Nanobody designs against a Clostridia PRD domain protein

The target was a PRD domain protein from Clostridia, possibly a single domain of it.

Target sequence: MDINNRIKILYDGGVIDGKVRDLALKTAAWLSQMGINVEDEKGNMFITHLAMSFQRIKDGNTVEALEDFIIDELQNNKNYPKAQDFIDFIEKEGKIKLPESEKGYILLHICSLMEKEC

Starting nanobody, numbered sequentially along the chain: QVQLQESGGGLVQAGGSLRLSCKASGITFSNKLMTWYRQAPGKERELVALISPSGNNSTVDSVKGRFTISRDNVQNTVYLEMNNLKPEDTAVYYCNAGVDVRFPDYWGQGTQVTVSS

The predicted pose of the binder on its target:
């Protein structure tokens, strides 16, 4: 599905507000620019999950920190530097500071998605 | 063990109505974004409707005004009320449950909806 239409459906459905919609649109564009397919089912679902995370964080419903062994797995992932660029983009464009626990979950998911892009 | 079980599919004539149900077990249903997808033969699976944990919902333009999604967080069930059915609505309908980047999505096995002219 066209990713912009997917994000519109989330906004129209009241799943996300206008600020989260705008950040999700910019994030999808950034991923597409980096060669990550956001138009297939997996890409559509990643953006949906990311938008839901943004809305939950914005609402103040943050999660517990990652376990230390999971943090170590992330740091040993070959895509970790690229995944950090993604976090930096989100924080810059959203004018937000993601809690460390939330960064960990986002990093885990995007590293996994980057491994599937050959 | 997570299970999503769709039901309520079947054969119906054009202009008719069906109500699909998807009962969830083994998950915290109340915090899930619930989504209906459909897949017609030879086509990619497509979004139909979604409903947030709080009950806010949306449908794609092709079914707007004909399909209504709802949920019952006590019965752990999401519904798709389908009215004024058309032959192009013929598909296997799938239920999906998701939260955010922390968790994988769950899929049901699907229920067949067939709309004859």
């Amino acid at each position: 599905m066209d990713i912009n239409n997917r994000i519109k459906i989330l906004y129209d459905g009241g799943v996300i507000d206008g600020k989260v919609r705008d950040l999700a649109l910019k994030t999808a564009a950034w991923l597409s620019q980096m060669g990550i397919n956001v138009e297939d089912e997996k890409g559509n679902m990643f953006i949906t999950h990311l938008a839901m995370s943004f809305q939950r964080i914005k609402d103040g419903n943050t999660v517990e920190a990652l376990e230390d062994f999971i943090i170590d797995e992330l740091q040993n992932n070959k895509n970790y530097p690229k995944a950090q660029d993604f976090i930096d983009f989100i924080e810059k464009e959203g004018k937000i500071k993601l809690p460390e626990s939330e960064k960990g979950y986002i990093l885990l998911h995007i590293c996994s998605l980057m491994e599937k892009e050959c | 063990q997570v299970q999503l079980q769709e039901s309520g599919g079947g054969l119906v004539q054009a202009g008719g109505s069906l109500r699909l149900s998807c009962k969830a077990s083994g998950i915290t249903f109340s915090n899930k974004l619930m989504t209906w997808y459909r897949q017609a033969p030879g086509k990619e699976r497509e979004l139909v409707a979604l409903i947030s944990p709080s009950g806010n919902n949306s449908t794609v333009d092709s079914v707007k005004g004909r399909f209504t999604i709802s949920r019952d967080n006590v019965q752990n069930t999401v519904y798709l009320e389908m009215n004024n059915l058309k032959p192009e609505d013929t598909a296997v309908y799938y239920c999906n449950a998701g939260v955010d980047v922390r968790f994988p999505d769950y899929w049901g096995q699907g229920t067949q909806v067939t709309v004859s002219s």

Every structure and every effect on binding described here was a computational prediction, not a measurement.

Round 1 changed aspartate 105 to glutamate in the binder's CDR3 loop. The aspartate had rested on the target's Met45 and hydrogen-bonded to its His49. Predicted binding after the edit was reduced. Glutamate touched both residues but lost the hydrogen bond, probably because its extra carbon carried the carboxylate out of position. The starting design remained the parent sequence.

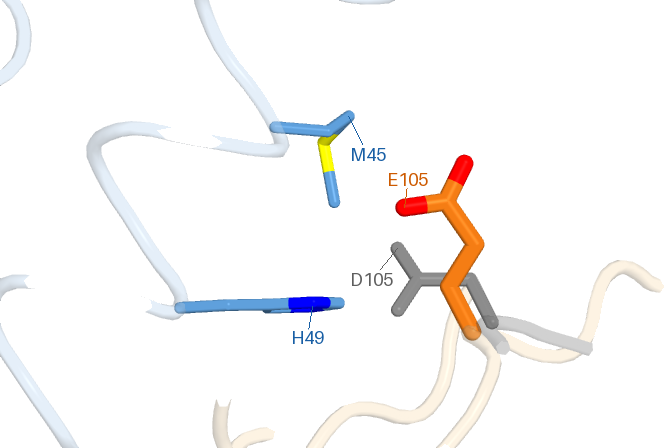
Aspartate 105 to glutamate beside the target's Met45 and His49, with the old side chain gray, the new one orange and target residues blue. Dashes in these pictures mark polar contacts in a single prediction; the text goes by what most predictions agree on, which may be fewer bonds.

Round 2 changed serine 58 to alanine in CDR2, and valine 101 to isoleucine and phenylalanine 103 to tryptophan in CDR3. The serine had grazed the target's Ile9, Asp12 and Gly13, and the phenylalanine its His49. The valine had nestled among the target's His49, Leu50, Tyr105, Ile106 and His109, with backbone hydrogen bonds to Ser53 and His109. Under these edits the modelled interface became much weaker. No reliable pose emerged, perhaps because the loop could not seat both larger side chains, and the edits were dropped.

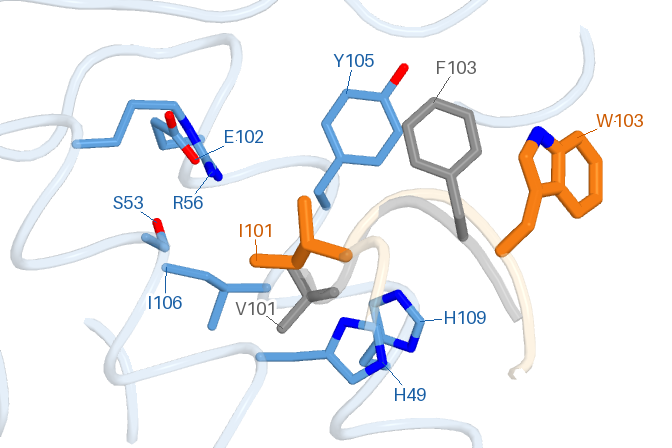
Valine 101 to isoleucine and phenylalanine 103 to tryptophan near the target's His49, Tyr105, Ile106 and His109.

Round 3 repeated those three edits and added proline 104 to isoleucine, at a CDR3 position with no steady target contact. Predicted affinity increased, and this became the parent sequence. Trp103 took over much of the valine's pocket, lying against the target's Phe46, His49, Leu50, Ile106 and His109. Ile101 shifted toward the target's Val63, Ser101, Glu102 and Tyr105, while Ala58 settled on its Asp12. Only position 104 distinguished this design from round 2, yet Ile104 hardly met the target. Removing the rigid proline probably let the loop rearrange and bury the large indole ring.

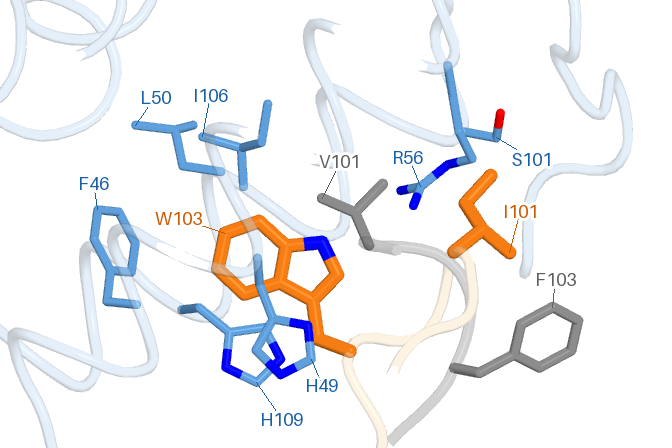
Valine 101 to isoleucine and phenylalanine 103 to tryptophan near the target's Phe46, His49, Leu50, Ile106 and His109, with the old binder laid onto the new pose.

Round 4 changed valine 99 to histidine, arginine 102 to methionine, isoleucine 104 to serine and aspartate 105 to phenylalanine, all in CDR3. The valine and isoleucine had brushed the target's His49, the aspartate had hydrogen-bonded to it, and the arginine had leaned on the target's Tyr105. Predicted binding was sharply reduced, and the edits were discarded. The design found no dependable pose. Phenylalanine could not supply the aspartate's hydrogen bond, but any of the four edits could have contributed.

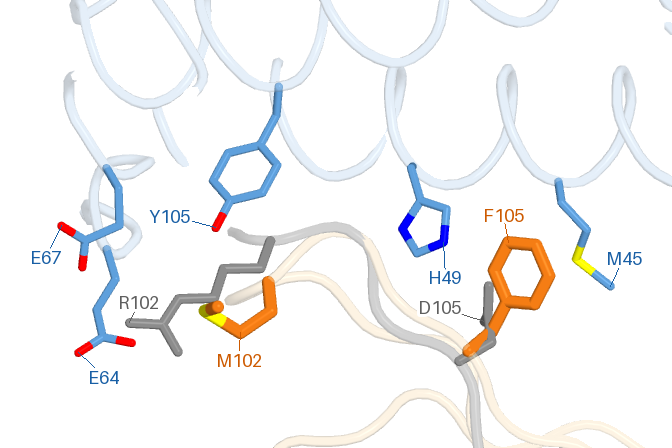
Aspartate 105 to phenylalanine and arginine 102 to methionine near the target's Met45, His49, Glu67 and Tyr105.

Round 5 changed leucine 50 to isoleucine in CDR2 and isoleucine 104 to tyrosine. The leucine had packed against the target's Ile9 and Leu10, while the isoleucine had only skimmed its His49. The computed interface became much weaker, so the parent sequence stood. Both replacements kept the old contacts, and the binder's Arg102 even gained a salt bridge to the target's Glu64, so the contacts did not explain the loss.

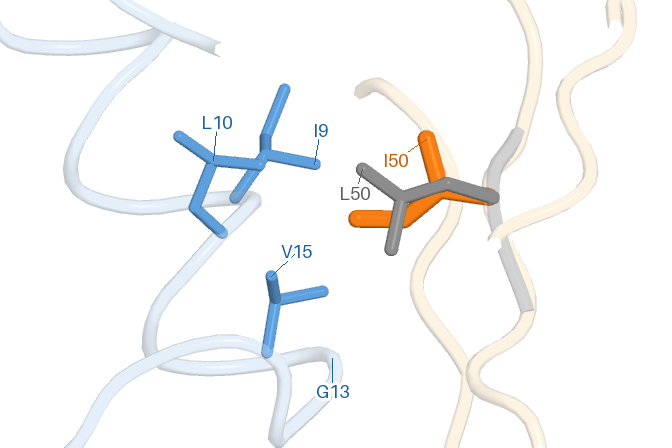
Leucine 50 to isoleucine beside the target's Ile9, Leu10, Gly13 and Val15.

Round 6 changed leucine 50 to glycine, aspartate 100 to leucine and isoleucine 104 to valine. The leucine had covered the target's Ile9 and Leu10, and the two CDR3 residues had lightly touched its Arg56 and His49, respectively. Expected affinity fell steeply, and nothing was kept. No credible pose was found. Stripping a side chain from a hydrophobic patch and removing a negative charge near an arginine were both plausible causes.

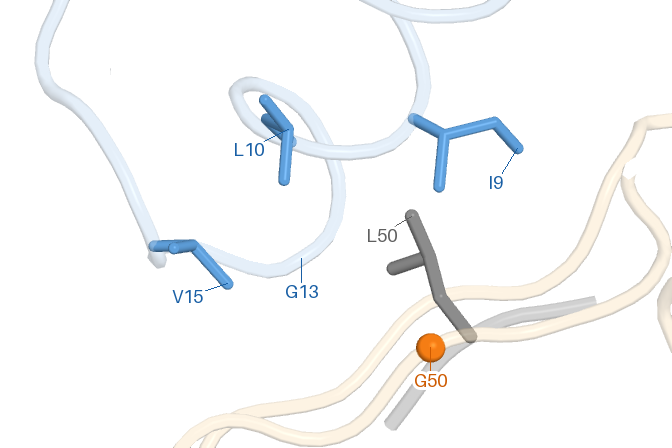
Leucine 50 to glycine beside the target's Ile9, Leu10, Gly13 and Val15.

Round 7 changed only aspartate 100 to tryptophan, at the position just within reach of the target's Arg56. Predicted binding was greatly reduced, and the edit was set aside. The tryptophan lay on the target's Met52, but the binder's Ile101 and Arg102 lost their contacts with the target's Glu102 and Tyr105, respectively. A small acid probably suited this spot beside a positive charge better than a hydrophobic group, which also fitted round 6.

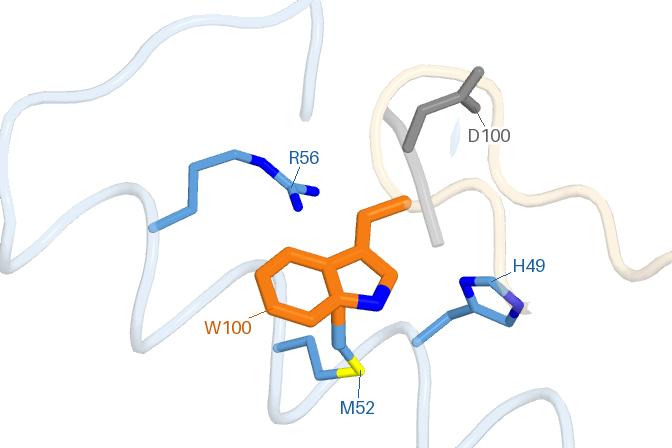
Aspartate 100 to tryptophan near the target's His49, Met52 and Arg56.

Round 8 changed valine 99 to proline and aspartate 105 to tyrosine. The valine had grazed the target's His49, and the aspartate had hydrogen-bonded to that histidine and touched Met45. The modelled interface became far weaker, leaving the parent sequence in place. Proline packed against the histidine, while tyrosine hydrogen-bonded to the backbone of the target's Met45 instead. Losing the bond to His49 or stiffening the loop may have outweighed the added contact.

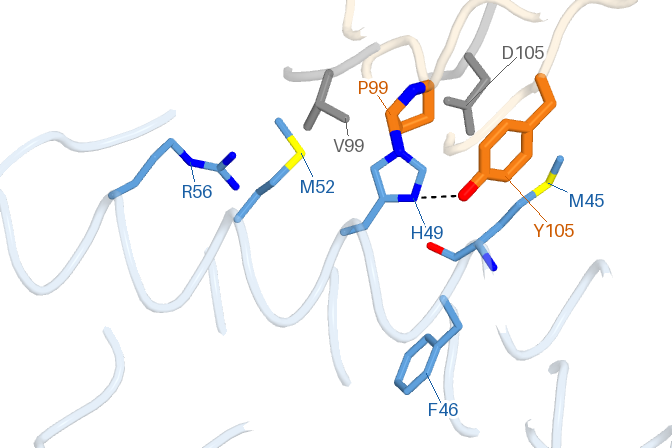
Aspartate 105 to tyrosine and valine 99 to proline near the target's Met45, His49 and Met52.

Round 9 changed asparagine 56 to glycine and asparagine 57 to threonine in CDR2, along with arginine 102 to glycine. The asparagines had skirted the target's stretch from Asp12 to Gly14, and the arginine had rested on its Tyr105. Predicted affinity stayed about the same, and the edits were not adopted. The new residues made only faint contacts, but the binder's Trp103 reached the target's Ser53 and Tyr105, possibly offsetting small losses elsewhere.

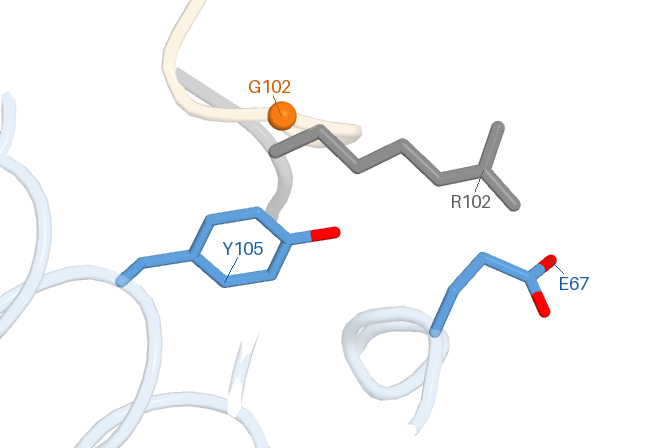
Arginine 102 to glycine near the target's Glu67 and Tyr105.

Round 10 changed asparagine 56 to histidine, where the asparagine had brushed the target's Gly13 and Gly14. Predicted binding was reduced, and the edit was dropped. Histidine pressed more closely on the target's Gly14, but a glycine offers little to pack against, and the ring may simply have crowded the backbone there.

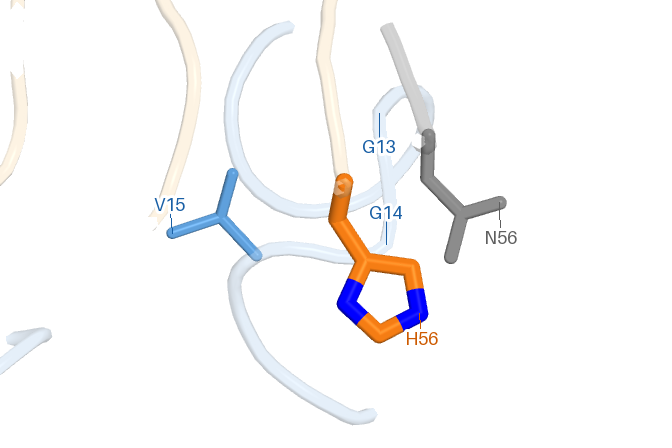
Asparagine 56 to histidine beside the target's Gly13, Gly14 and Val15.

Round 11 changed serine 54 to lysine in CDR2, asparagine 56 to glycine and arginine 102 to glycine. The serine had made no lasting contact, the asparagine had grazed the target's Gly13 and Gly14, and the arginine had lain on its Tyr105. The computed interface became stronger, and this design became the parent sequence. The binder's Trp103 again reached the target's Ser53 and Tyr105, while Lys54 stayed clear of the target. Since round 9 had the same glycines, the difference lay in adding Lys54 or retaining the binder's Asn57, and the contacts did not show which.

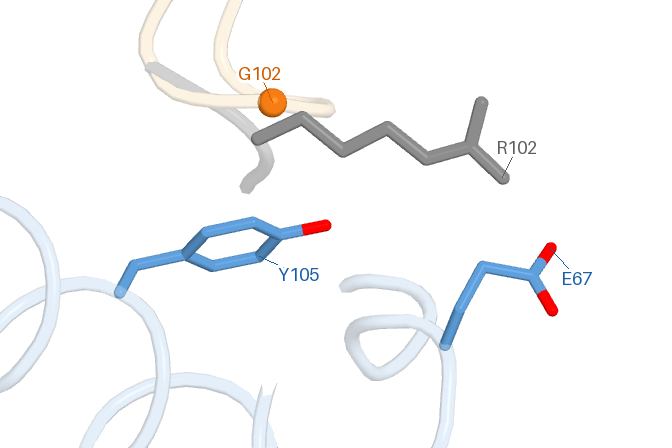
Arginine 102 to glycine, with the target's Glu67 and Tyr105.

Round 12 changed leucine 50 to methionine, where the leucine had sat against the target's Ile9. Expected affinity decreased sharply, and the leucine was retained. Methionine still touched that isoleucine, but the binder's distant Asp100 traded its salt bridge with the target's Arg56 for a backbone hydrogen bond. Leucine's particular shape may have helped set how the whole nanobody sat, so hydrophobicity alone seemed insufficient.

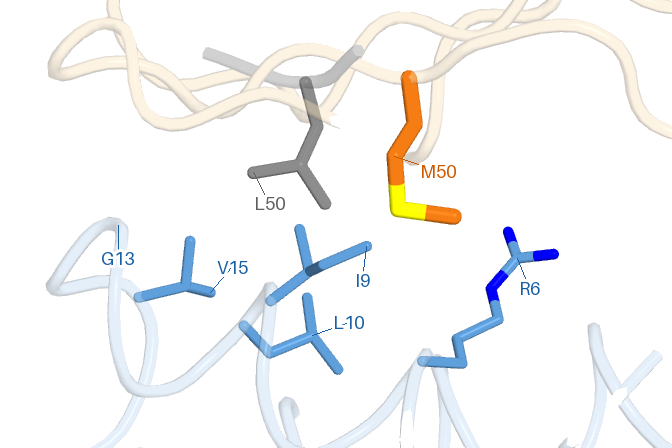
Leucine 50 to methionine near the target's Arg6, Ile9, Leu10 and Val15.

Round 13 changed glycine 56 to aspartate, where the glycine had just reached the target's Gly13. Predicted binding was reduced, and the parent sequence was unchanged. Like the earlier histidine, aspartate packed against the target's Gly14 without benefit, suggesting that close contact there was unwelcome.

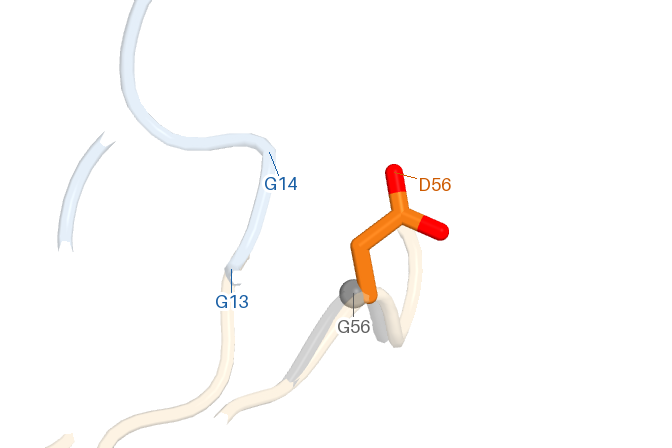
Glycine 56 to aspartate beside the target's Gly13 and Gly14.

Round 14 changed leucine 50 to tyrosine and glycine 102 to tyrosine. The leucine had contacted the target's Ile9, and the glycine had skimmed its Tyr105 and His109. The modelled interface became much weaker, and both edits were discarded. No trustworthy pose emerged. A poor fit at position 50 would have agreed with earlier rounds, though the second tyrosine could not be excluded.

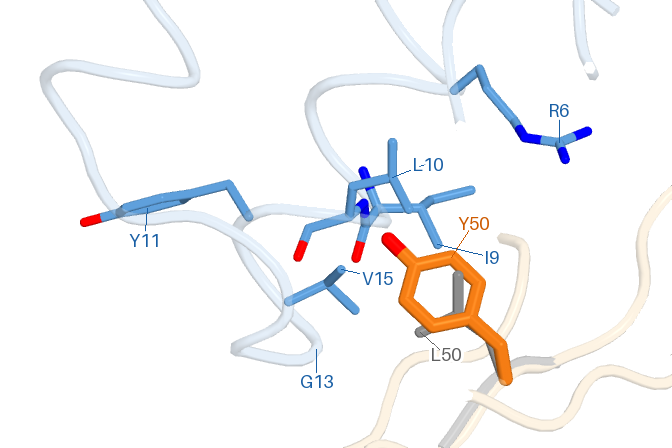
Leucine 50 to tyrosine near the target's Arg6, Ile9, Leu10 and Val15, with the variant laid onto the earlier design's pose.

Round 15 changed leucine 33 to glutamine in CDR1, glycine 102 to alanine and tryptophan 103 to tyrosine. The leucine had rested on the target's Met52, the glycine had grazed its Tyr105 and His109, and the tryptophan had filled the pocket around its His49. Predicted affinity decreased, and the edits were not kept. Gln33 touched the target's Val15 and Met52, and Ala102 made a backbone hydrogen bond to its His109, but Tyr103 fell short of its Ser53 and Ile106. The smaller ring may have underfilled the pocket, although a polar residue at position 33 could also have hurt.

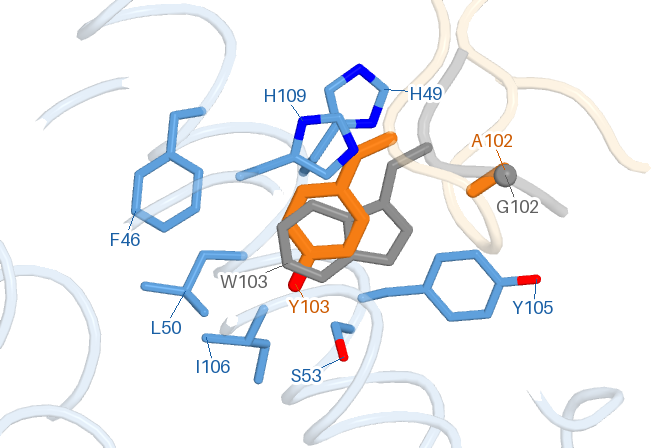
Tryptophan 103 to tyrosine and glycine 102 to alanine among the target's Phe46, His49, Ser53, Ile106 and His109.

Round 16 changed glycine 98 to alanine in CDR3, where the glycine had lightly touched the target's His49. Predicted binding improved, giving a new parent sequence. Alanine only brushed the target's His49 and Met52, but the binder's Leu33 regained contact with the target's Val15, and the binder's Ser52 hydrogen-bonded to the backbone of the target's Gly13. The methyl group may have filled a small gap or steadied the loop.

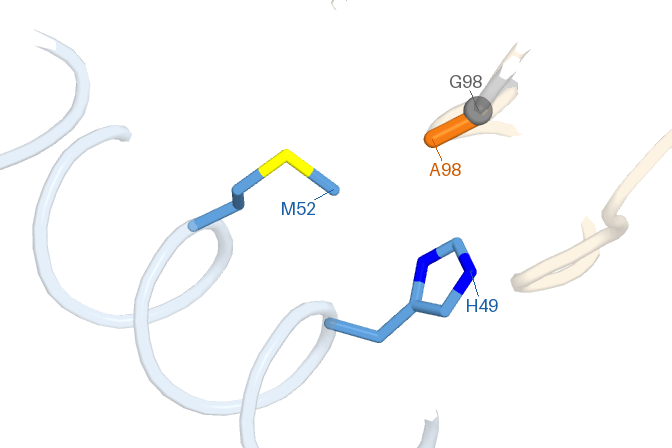
Glycine 98 to alanine beside the target's His49 and Met52.

Round 17 changed leucine 50 to methionine, asparagine 96 to phenylalanine, isoleucine 104 to lysine and aspartate 105 to valine. The leucine had packed on the target's Ile9. In CDR3, the asparagine had grazed the target's Met45 and the isoleucine its His49, to which the aspartate had hydrogen-bonded. The computed interface became far weaker, and all four edits were dropped. There was no reliable pose to examine, but Met50 had already fared badly alone, and valine could not replace the aspartate's hydrogen bond.

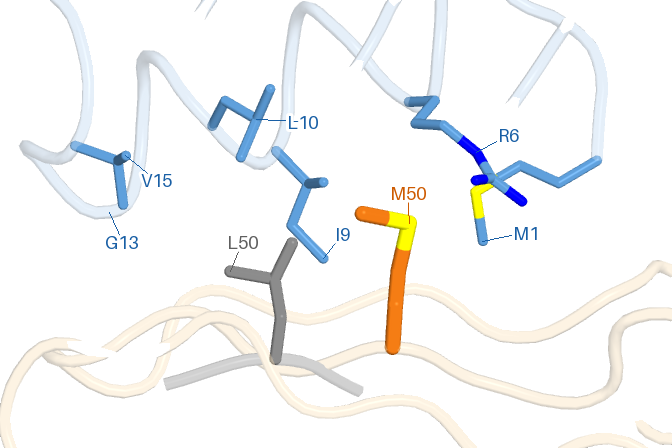
Leucine 50 to methionine near the target's Met1, Arg6, Ile9 and Leu10.

Round 18 changed leucine 50 to methionine, glycine 56 to proline and aspartate 105 to asparagine. The old residues had respectively packed on the target's Ile9, brushed its Gly13 and hydrogen-bonded to its His49. Expected affinity fell steeply, so the parent sequence stood. Asn105 preserved the hydrogen bond, Pro56 pressed on the target's Gly13, and Met50 touched its Ile9 and Leu10. However, the binder's Leu33 and Leu47 came away from the target's Met52 and Arg6, respectively. The methionine might have accounted for the loss, leaving the other edits hard to judge.

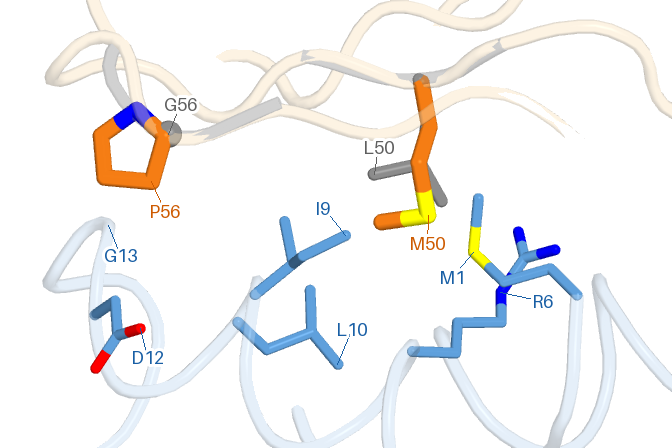
Leucine 50 to methionine and glycine 56 to proline near the target's Ile9, Leu10 and Gly13, with the old binder laid onto the new pose.

Round 19 changed asparagine 96 to aspartate and glycine 102 to arginine. The asparagine had skimmed the target's Met45, and the glycine had made a backbone hydrogen bond to its Tyr105. Predicted binding improved, and both edits were kept. Asp96 remained marginal, while Arg102 packed against the target's Leu66 and Tyr105, formed a salt bridge with its Glu67 and made backbone hydrogen bonds to its Tyr105 and His109. In the starting design, this arginine had sat near the like charge of the target's Arg56. The reshaped loop apparently offered it an acidic partner instead, though neither edit was tested alone.

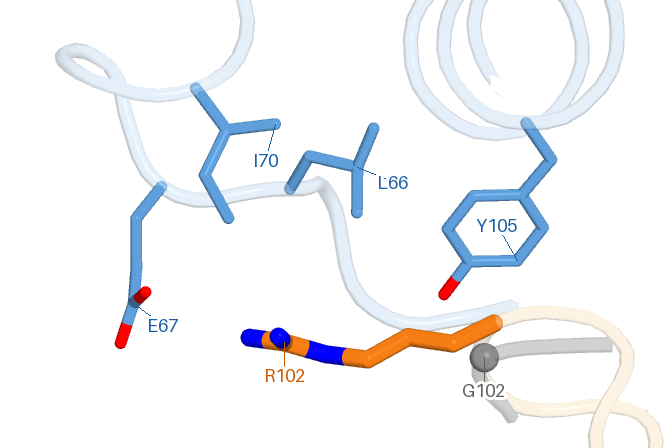
Glycine 102 to arginine near the target's Leu66, Glu67, Ile70 and Tyr105.

The round 19 design was the best overall, with a confidently modelled interface and far better predicted binding than the start. It carried Lys54, Gly56, Ala58, Asp96, Ala98, Ile101, Trp103 and Ile104, with position 102 back at its original arginine.

Final sequence: QVQLQESGGGLVQAGGSLRLSCKASGITFSNKLMTWYRQAPGKERELVALISPKGGNATVDSVKGRFTISRDNVQNTVYLEMNNLKPEDTAVYYCDAAVDIRWIDYWGQGTQVTVSS

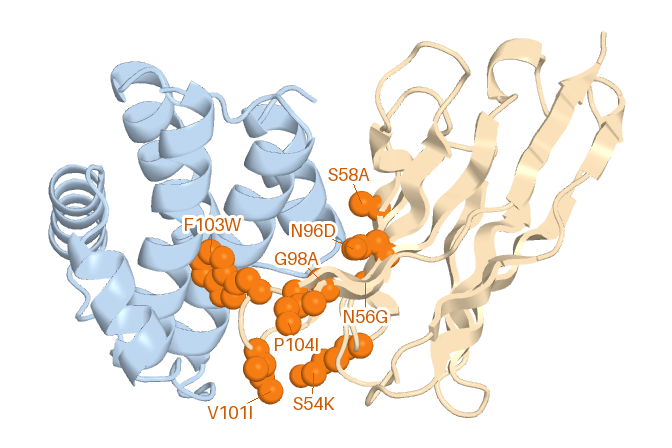
The whole final complex, with the target pale blue, the binder pale orange and the side chains that differ from the start shown as orange spheres.

For this target, the predictions favored a large aromatic side chain at binder position 103, filling the pocket lined by the target's Phe46, His49, Leu50, Ser53, Tyr105, Ile106 and His109. Tryptophan served there once isoleucine had replaced the neighboring proline. Around it, they favored Asp105 for the target's His49, Asp100 for its Arg56, Arg102 for its Glu67 and a small alanine at position 98. They also favored keeping the binder's Leu50 on the target's Ile9, since every design that replaced it fared much worse. The binder's Leu33 covered the target's Val15 and Met52, and its Ala58 rested on the target's Asp12. The unedited framework completed the interface, with Tyr37 hydrogen-bonded to the target's Arg6, Arg45 paired with its Glu41, Leu47 on its Met1, Arg6 and Ile9, and Trp107 on its Met45.

The predictions disfavored a longer acid at binder position 105, a bulky hydrophobic group at 100 and side chains at 56 that pressed against the target's Gly13 or Gly14. Further edits at 104 appeared only in poorly faring combinations, so that position remained unresolved.